# Designing a nanobody against an acyl carrier protein

The target is the acyl carrier protein of Synechococcus sp., a small, acidic protein that carries growing fatty acid chains.

Target sequence: MSQEILEKVRSIVAEQLSVDAAEVKPESNFQNDLGADSLDTVELVMALEEAFDIEIPDEAAEGIATVGDAVSYIQEKKG

Starting nanobody (VHH) sequence: QVQLVESGGGLVQAGGSLRLSCAASGFDFSKVEVHWYRQAPGKEREWVAAIFAVDDPTHYADSVKGRFTISRDNAKNTVYLQMNSLKPEDTAVYYCNVLEFISDYSAEEYWGQGTQVTVSS

Predicted structure:
């Protein structure tokens, strides 16, 4: 379960942000480490919502700074 | 003991093809994430491609996209890198890298010994 969610999140992030998959680690910060701007962040949240069939309200999205934060949120919503 | 053995390297003319293999013993490749890296003389090691464990998603560096294909044969515990349309710039030692992620976001990392690929013009 955890590995499945982590792998899927990392794949989406690598594609959405056009970064090497090897750079996408649980500790990677979307803005500081992976170069996401504000538009990238909005599009990333939308891609995650669609891929996992969940909703990520703006307040929750503000707490999602790293890849691991995204995985944790999704695990909680699917769990 | 865990071992990763790369093979399939060699000398090839530009425009040619090679298939690299990464064979494992000591664990099940179907449950781990596998990467290929390469390192040319005097340069930093660079990431080339990855195949993830769940449903085999694949990812490629821009420099090899469309020319290289990573694949997995779970029956043989082997990952392949098919390299087509090779260029002199692809000359490097190619390394197989295995990552095992633990649920606390820790990873165990394993490396093979490397296989030399030389592309002549």
């Amino acid at each position: 379960m955890s590995q499945e969610i982590l792998e899927k999140v990392r794949s989406i992030v690598a594609e959405q942000l056009s970064v090497d998959a090897a750079e996408v680690k649980p500790e990677s910060n979307f803005q500081n480490d992976l170069g996401a701007d504000s538009l990238d962040t909005v599009e990333l949240v939308m891609a995650l919502e669609e891929a996992f069939d969940i909703e990520i309200p703006d307040e929750a999205a503000e707490g999602i700074a790293t890849v691991g934060d995204a995985v944790s949120y999704i695990q909680e919503k699917k769990g | 003991q865990v071992q990763l053995v790369e093979s399939g390297g060699g000398l090839v003319q530009a425009g040619g093809s090679l298939r690299l293999s990464c064979a494992a013993s000591g664990f099940d490749f179907s449950k781990v994430e596998v990467h290929w890296y390469r390192q040319a003389p005097g340069k930093e090691r660079e990431w080339v491609a990855a195949i993830f464990a769940v449903d085999d998603p694949t990812h490629y560096a821009d420099s090899v996209k469309g020319r290289f294909t990573i694949s997995r044969d779970n029956a043989k515990n082997t990952v392949y890198l098919q390299m087509n349309s090779l260029k002199p710039e692809d000359t490097a030692v190619y390394y197989c890298n295995v990552l095992e992620f633990i649920s606390d976001y820790s990873a165990e990392e394993y490396w093979g010994q490397g296989t030399q690929v030389t592309v002549s013009s």

The site covers the target's first helix, including Glu7, Arg10 and Ser11, and the stretch from Asp20 to Glu27. Numbering runs sequentially along each chain and follows no antibody scheme. Every structure and outcome here is computed, and no affinity is measured. Each trial edits the nanobody and is compared with the reference, the best design up to that point.

## The CDR1 and CDR2 loops

What happens on changing phenylalanine 52 to asparagine in CDR2?

Prediction: The effect is strongly negative. Phe52 lies against the target's Glu7, Arg10, Ser11 and Ala21, whereas the variant has no reliable pose. A small polar amide probably cannot replace the ring's broad surface.

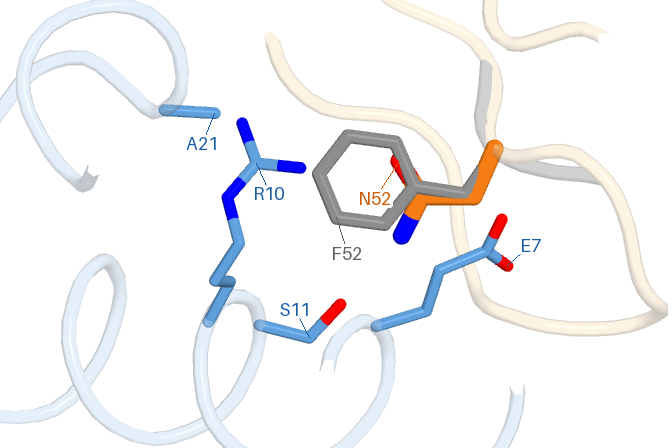
Phenylalanine 52 to asparagine, overlaid on the earlier pose near Glu7, Arg10, Ser11 and Ala21, with the old side chain gray, the new orange and the target blue. Here and below, any dashes link polar atoms that lie close in one sampled model; the text counts only contacts that most of the models share.

What about lysine 31 to aspartate in CDR1, with alanine 107 to serine in CDR3?

Prediction: The pair is expected to help and joins the reference. Position 31 gives up a backbone hydrogen bond to the target's Gln3 and now only grazes it, while position 107 begins to brush the target's Lys25. Elsewhere, the binder's Val54 gains packing on Gln3, and its Phe101 on Lys25 and Pro26, as its Tyr105 lets go of Pro26 and Ser72. This rearrangement may explain the gain, but neither edit can be credited alone.

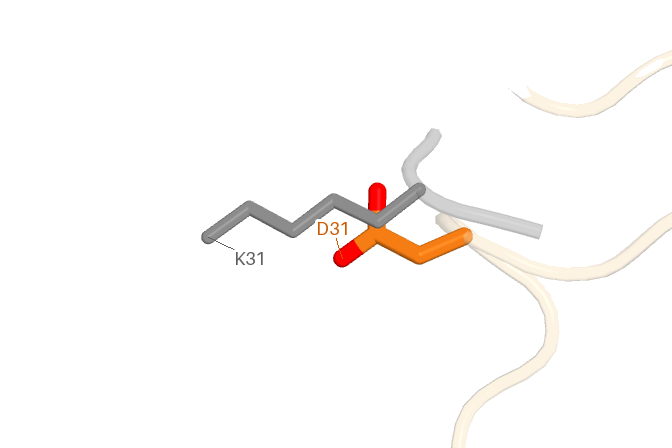
Lysine 31 to aspartate, with no target residue near enough to draw.

## The CDR3 loop

How does serine 106 to tyrosine fare?

Prediction: The effect is neutral, and serine stays. Neither side chain keeps a steady hold on the target, so the added ring seems to contribute nothing.

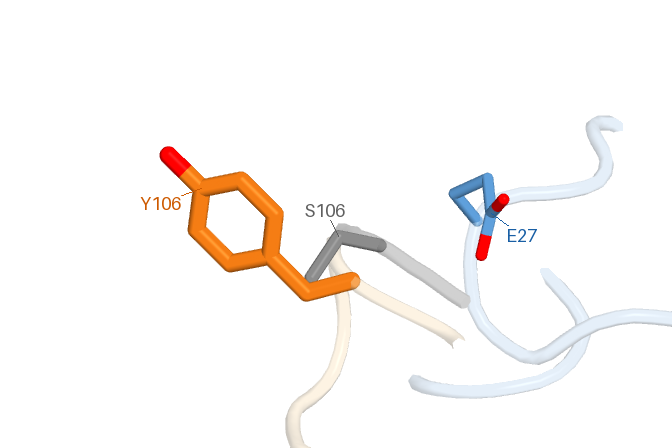
Serine 106 to tyrosine, beside the target's Glu27.

What comes of leucine 99 to isoleucine?

Prediction: The effect is positive, and the edit is carried forward. Leu99 skims the target's Arg10 and Ala22, while Ile99 makes no lasting contact. The contacts do not explain the gain, though branching nearer the backbone might steady the loop.

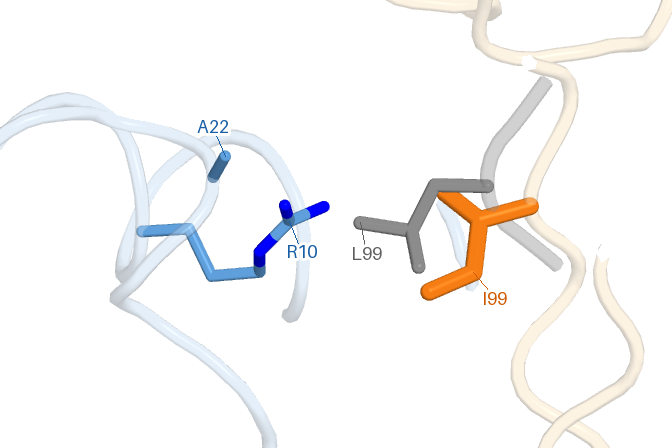
Leucine 99 to isoleucine, near the target's Arg10 and Ala22.

And phenylalanine 101 to leucine?

Prediction: This is expected to hurt badly. Phe101 spans the target's Leu6, Arg10, Lys25 and Pro26, and with leucine no dependable pose emerges. Hydrophobicity alone appears insufficient without the ring's reach and flat face.

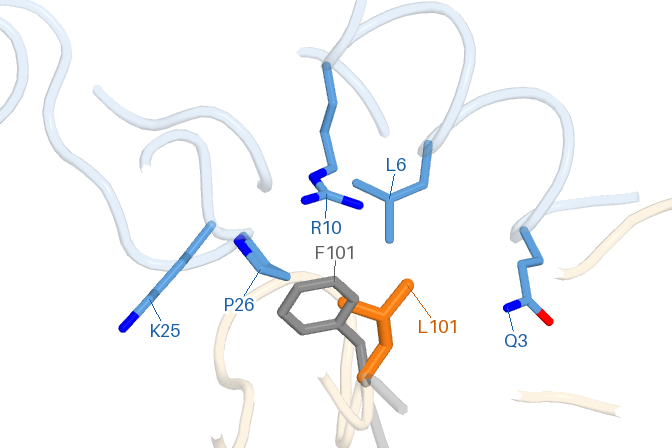
Phenylalanine 101 to leucine, among the target's Gln3, Leu6, Arg10, Lys25 and Pro26.

## Around the rim of the interface

What does aspartate 31 to asparagine do in CDR1?

Prediction: It has a large negative effect. Both residues merely graze the target's Gln3, but the variant loses a distant backbone hydrogen bond, present in the reference, between the binder's Asp104 and the target's Glu27. The local contacts leave it unclear why removing this charge matters so much.

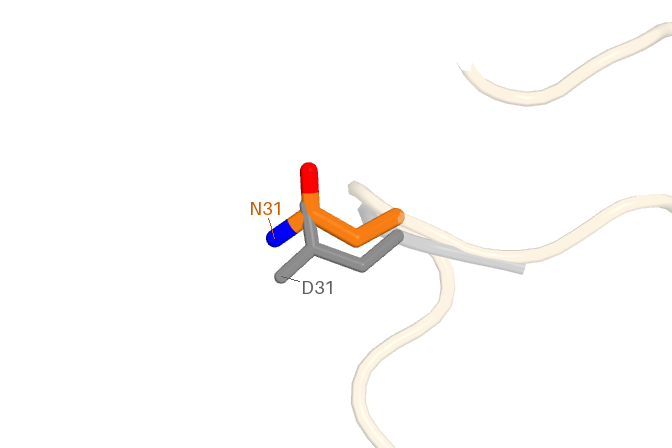
Aspartate 31 to asparagine, with no target residue within drawing range.

How does the design respond to histidine 59 to tyrosine in CDR2?

Prediction: The edit is expected to hurt greatly. His59 hydrogen-bonds to the target's Ser11 and rests on Ser11 and Ala21, while Tyr59 hardly reaches Ser11. The binder's Trp47 also loses Ala21, and its Asp104 loses the bond to Glu27. New polar links from CDR3 to the target's Lys25, Glu27 and Asp69 do not compensate, suggesting that the longer ring shifts the binder into a poorer fit.

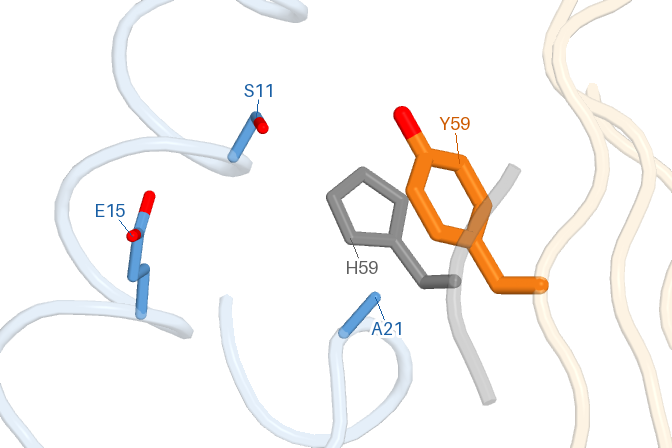
Histidine 59 to tyrosine, by the target's Ser11, Glu15 and Ala21.

What if aspartate 31 to tryptophan in CDR1 accompanies aspartate 104 to valine in CDR3?

Prediction: The combined effect is sharply negative. In the reference, Asp31 brushes the target's Gln3, and Asp104 sits on Pro26 with its backbone bonded to Glu27. Replacing both acids with hydrophobic residues leaves no trustworthy pose, and either edit could be responsible.

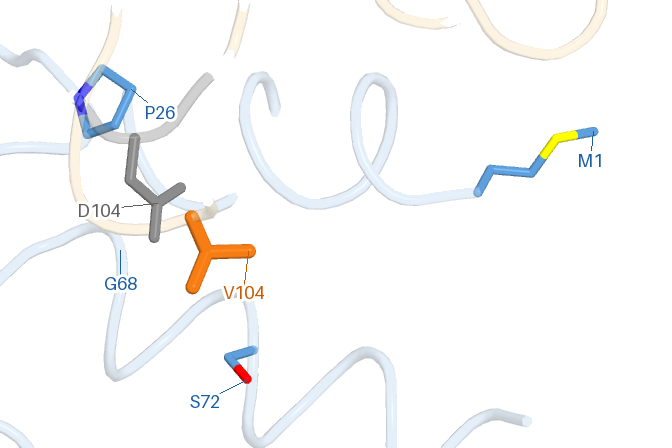
Aspartate 104 to valine, near the target's Met1, Pro26, Gly68 and Ser72.

What follows from aspartate 104 to glutamate?

Prediction: The result is essentially unchanged, so aspartate remains. Glu104 still packs on the target's Pro26 and trades the Glu27 backbone bond for packing on Gly68 and a hydrogen bond to Thr66, while approaching the like-charged Asp69. Gains and losses plausibly cancel, so the Glu27 bond seems replaceable.

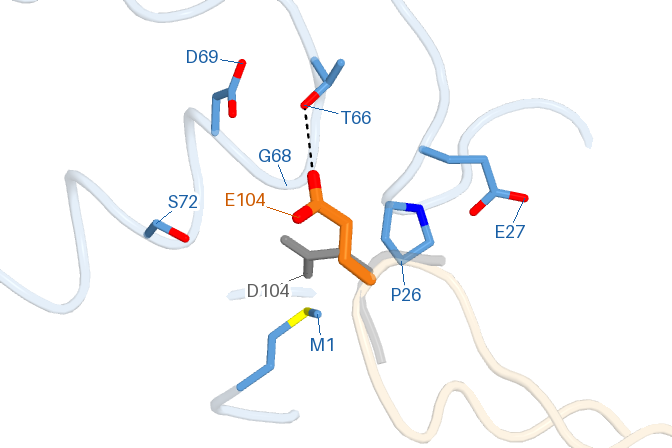
Aspartate 104 to glutamate, with the target's Pro26, Glu27, Thr66, Gly68 and Asp69.

## Facing the target's first helix

What is the outcome of glutamate 33 to aspartate in CDR1, plus phenylalanine 52 to leucine in CDR2?

Prediction: Together they are expected to hurt severely. Glu33 forms a salt bridge with the target's Arg10, despite the nearby negative Glu7, and Phe52 covers Glu7, Arg10 and Ala21. The variant cannot be placed with confidence. Both side chains shrink and may fall short of Arg10, but this trial cannot separate them.

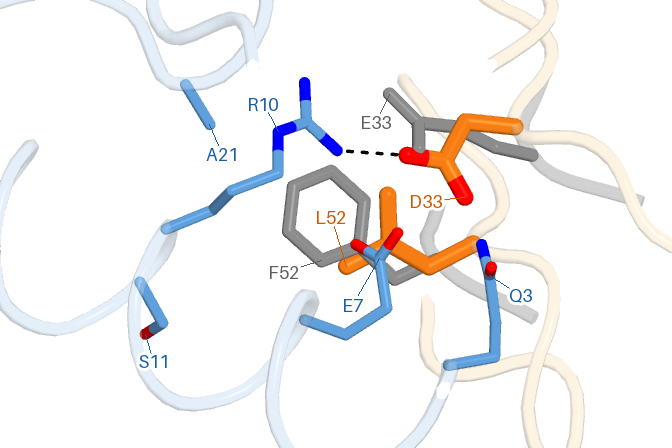
Glutamate 33 to aspartate and phenylalanine 52 to leucine, facing the target's Glu7, Arg10, Ser11 and Ala21.

How do phenylalanine 101 to glutamine and serine 103 to alanine fare together in CDR3?

Prediction: Their effect is negative. Gln101 only skims the target's Gln3 and Leu6, and position 103 loses its light touch on Pro26. The binder's Tyr105 settles on Met1 and Pro26, but its Asp104 loses the Glu27 bond. The missing ring is a likely cause, although the second edit clouds the attribution.

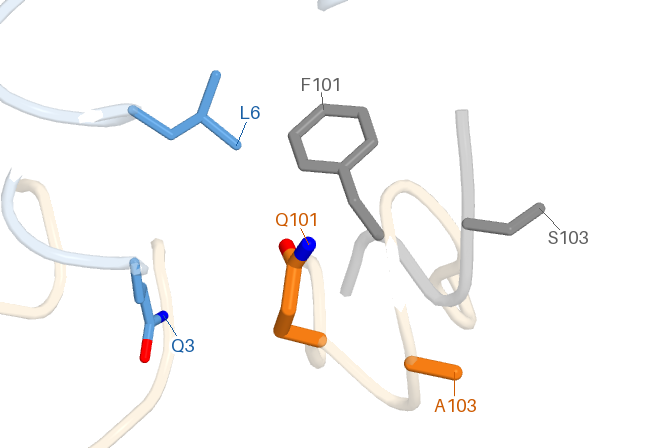
Phenylalanine 101 to glutamine and serine 103 to alanine, with the old binder overlaid on the new pose near the target's Gln3 and Leu6.

What about phenylalanine 52 to leucine with alanine 53 to tryptophan, both in CDR2?

Prediction: The effect is heavily negative. No credible pose remains to preserve Phe52's packing or the backbone hydrogen bond from Ala53 to the target's Glu7. Tryptophan might crowd the helix, but its share cannot be told from leucine's.

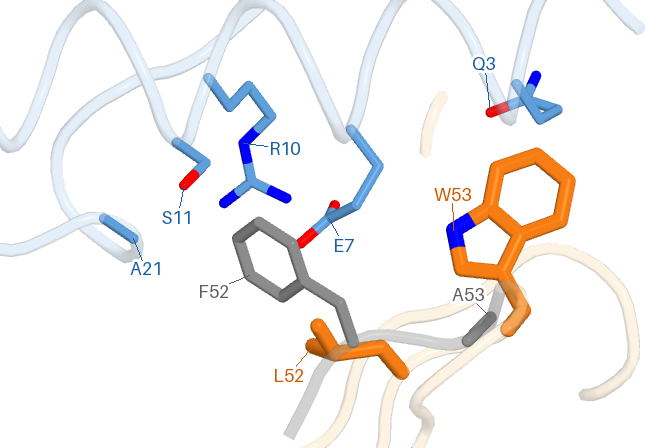
Phenylalanine 52 to leucine and alanine 53 to tryptophan, by the target's Gln3, Glu7, Arg10 and Ala21.

What does glutamate 33 to isoleucine do?

Prediction: It is expected to hurt a great deal, and the pose becomes uncertain. Isoleucine removes the like-charge encounter with the target's Glu7 but cannot form the salt bridge to Arg10. The bridge apparently outweighs the repulsion.

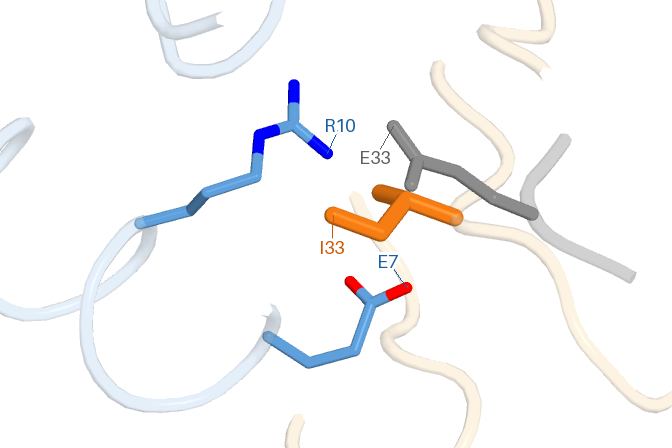
Glutamate 33 to isoleucine, opposite the target's Glu7 and Arg10.

And phenylalanine 101 to serine?

Prediction: The negative effect is large, with no convincing pose. Serine is probably far too small to stretch from the target's Leu6 to Pro26. Like leucine and glutamine, it lacks the wide aromatic surface this patch seems to favor.

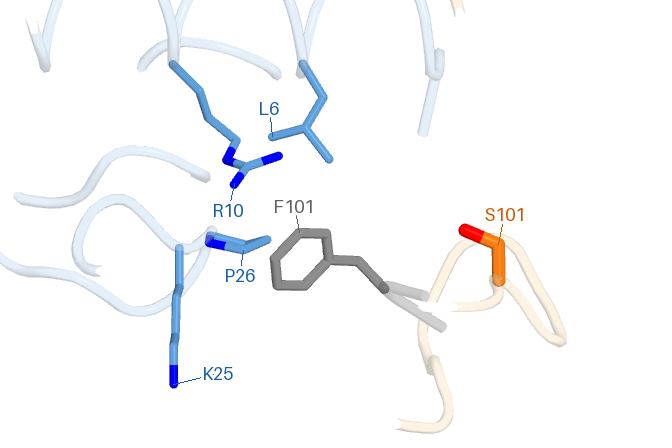
Phenylalanine 101 to serine, overlaid on the earlier pose by the target's Leu6, Arg10, Lys25 and Pro26.

What happens with phenylalanine 52 to leucine alone?

Prediction: This is expected to hurt substantially. With the ring gone from the target's Glu7, Arg10 and Ala21, no reliable pose appears. The edit could therefore account for both earlier results that include it, leaving the effects of Asp33 and Trp53 unknown.

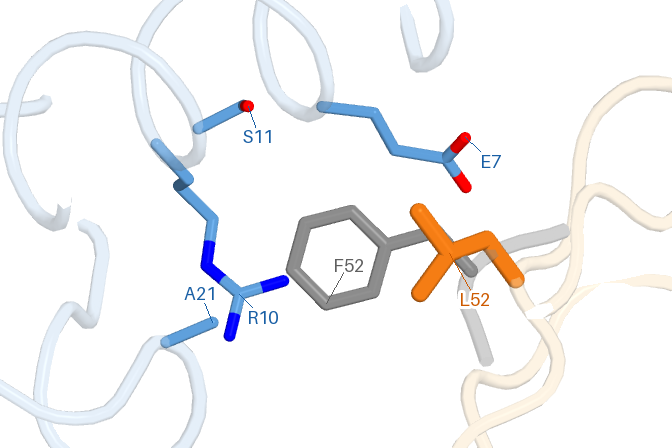
Phenylalanine 52 to leucine, next to the target's Glu7, Arg10, Ser11 and Ala21.

How does phenylalanine 52 to tyrosine compare?

Prediction: Its effect is strongly negative too. The ring survives, yet the model finds no secure placement. The added hydroxyl may lack room or a partner between the target's Arg10 and Ala21. With asparagine and leucine also disfavored, this spot seems to select for phenylalanine's particular shape and nonpolar character.

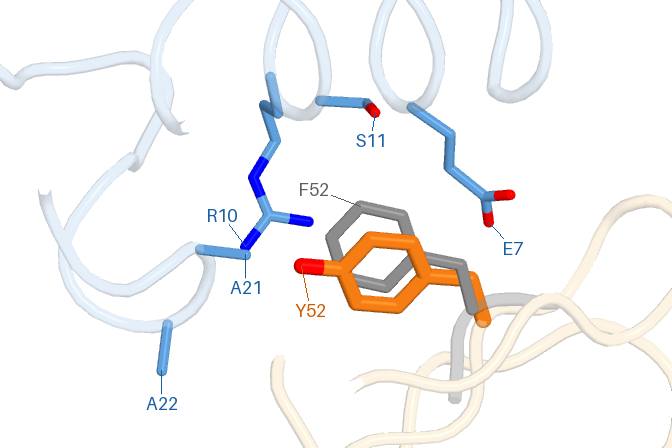
Phenylalanine 52 to tyrosine, among the target's Glu7, Arg10, Ser11, Ala21 and Ala22.

What results from alanine 53 to serine with valine 54 to lysine in CDR2?

Prediction: The pair is expected to hurt considerably. Both positions keep their backbone bonds to the target's Glu7, and Ser53 adds another hydrogen bond to it. Lys54 retains packing on Glu4 and Glu7 but loses Gln3, and the binder's Asp104 loses its Glu27 bond. An extra bond and a positive charge near acids thus guarantee no gain, though the contacts do not reveal which edit is at fault.

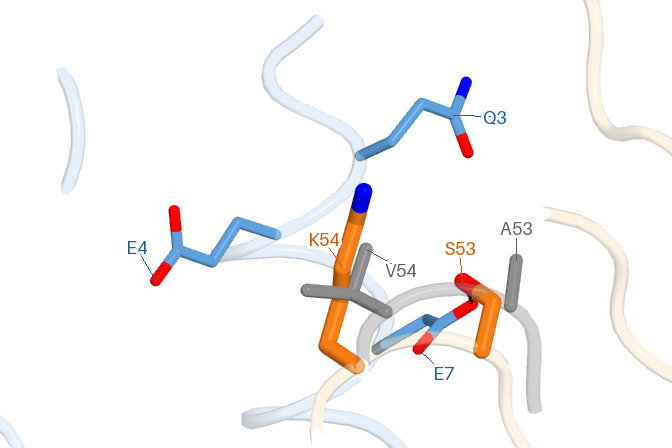
Alanine 53 to serine and valine 54 to lysine, along the target's Gln3, Glu4 and Glu7.

## The whole interface

The best design carries lysine 31 to aspartate, leucine 99 to isoleucine and alanine 107 to serine. It is predicted to be far better than the start, with moderate confidence in its interface.

Final sequence: QVQLVESGGGLVQAGGSLRLSCAASGFDFSDVEVHWYRQAPGKEREWVAAIFAVDDPTHYADSVKGRFTISRDNAKNTVYLQMNSLKPEDTAVYYCNVIEFISDYSSEEYWGQGTQVTVSS

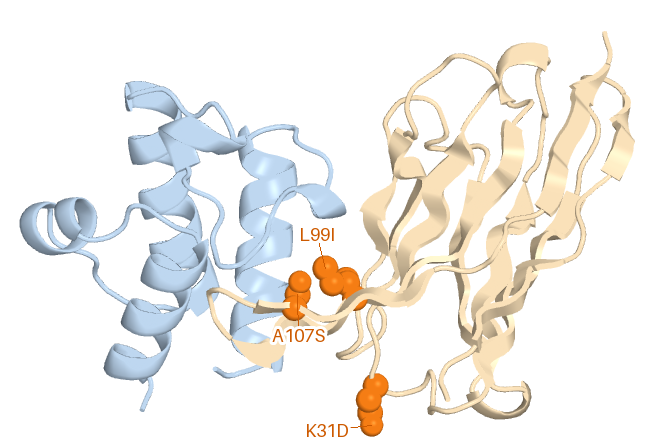
The final complex, with the target pale blue, the binder pale orange and the changed side chains as orange spheres.

The predictions favor a binder that surrounds the target's Arg10 with a salt bridge from Glu33 and phenylalanine rings at 52 and 101, the first also covering Glu7 and Ala21, the second Leu6, Lys25 and Pro26. They favor histidine at 59, bonded to the target's Ser11, and either aspartate or glutamate at 104, against Pro26. The binder's Ala53 and Val54 hold Glu7 through their backbones, while its His35 and framework Trp47, both untested, cover the target's Asp20 to Ala22 stretch.

At the margins, aspartate is preferred to asparagine at 31 and isoleucine to leucine at 99, for reasons the contacts leave open. The predictions argue against shrinking either phenylalanine, putting tyrosine at 52 or 59, making position 33 hydrophobic, or pairing serine at 53 with lysine at 54.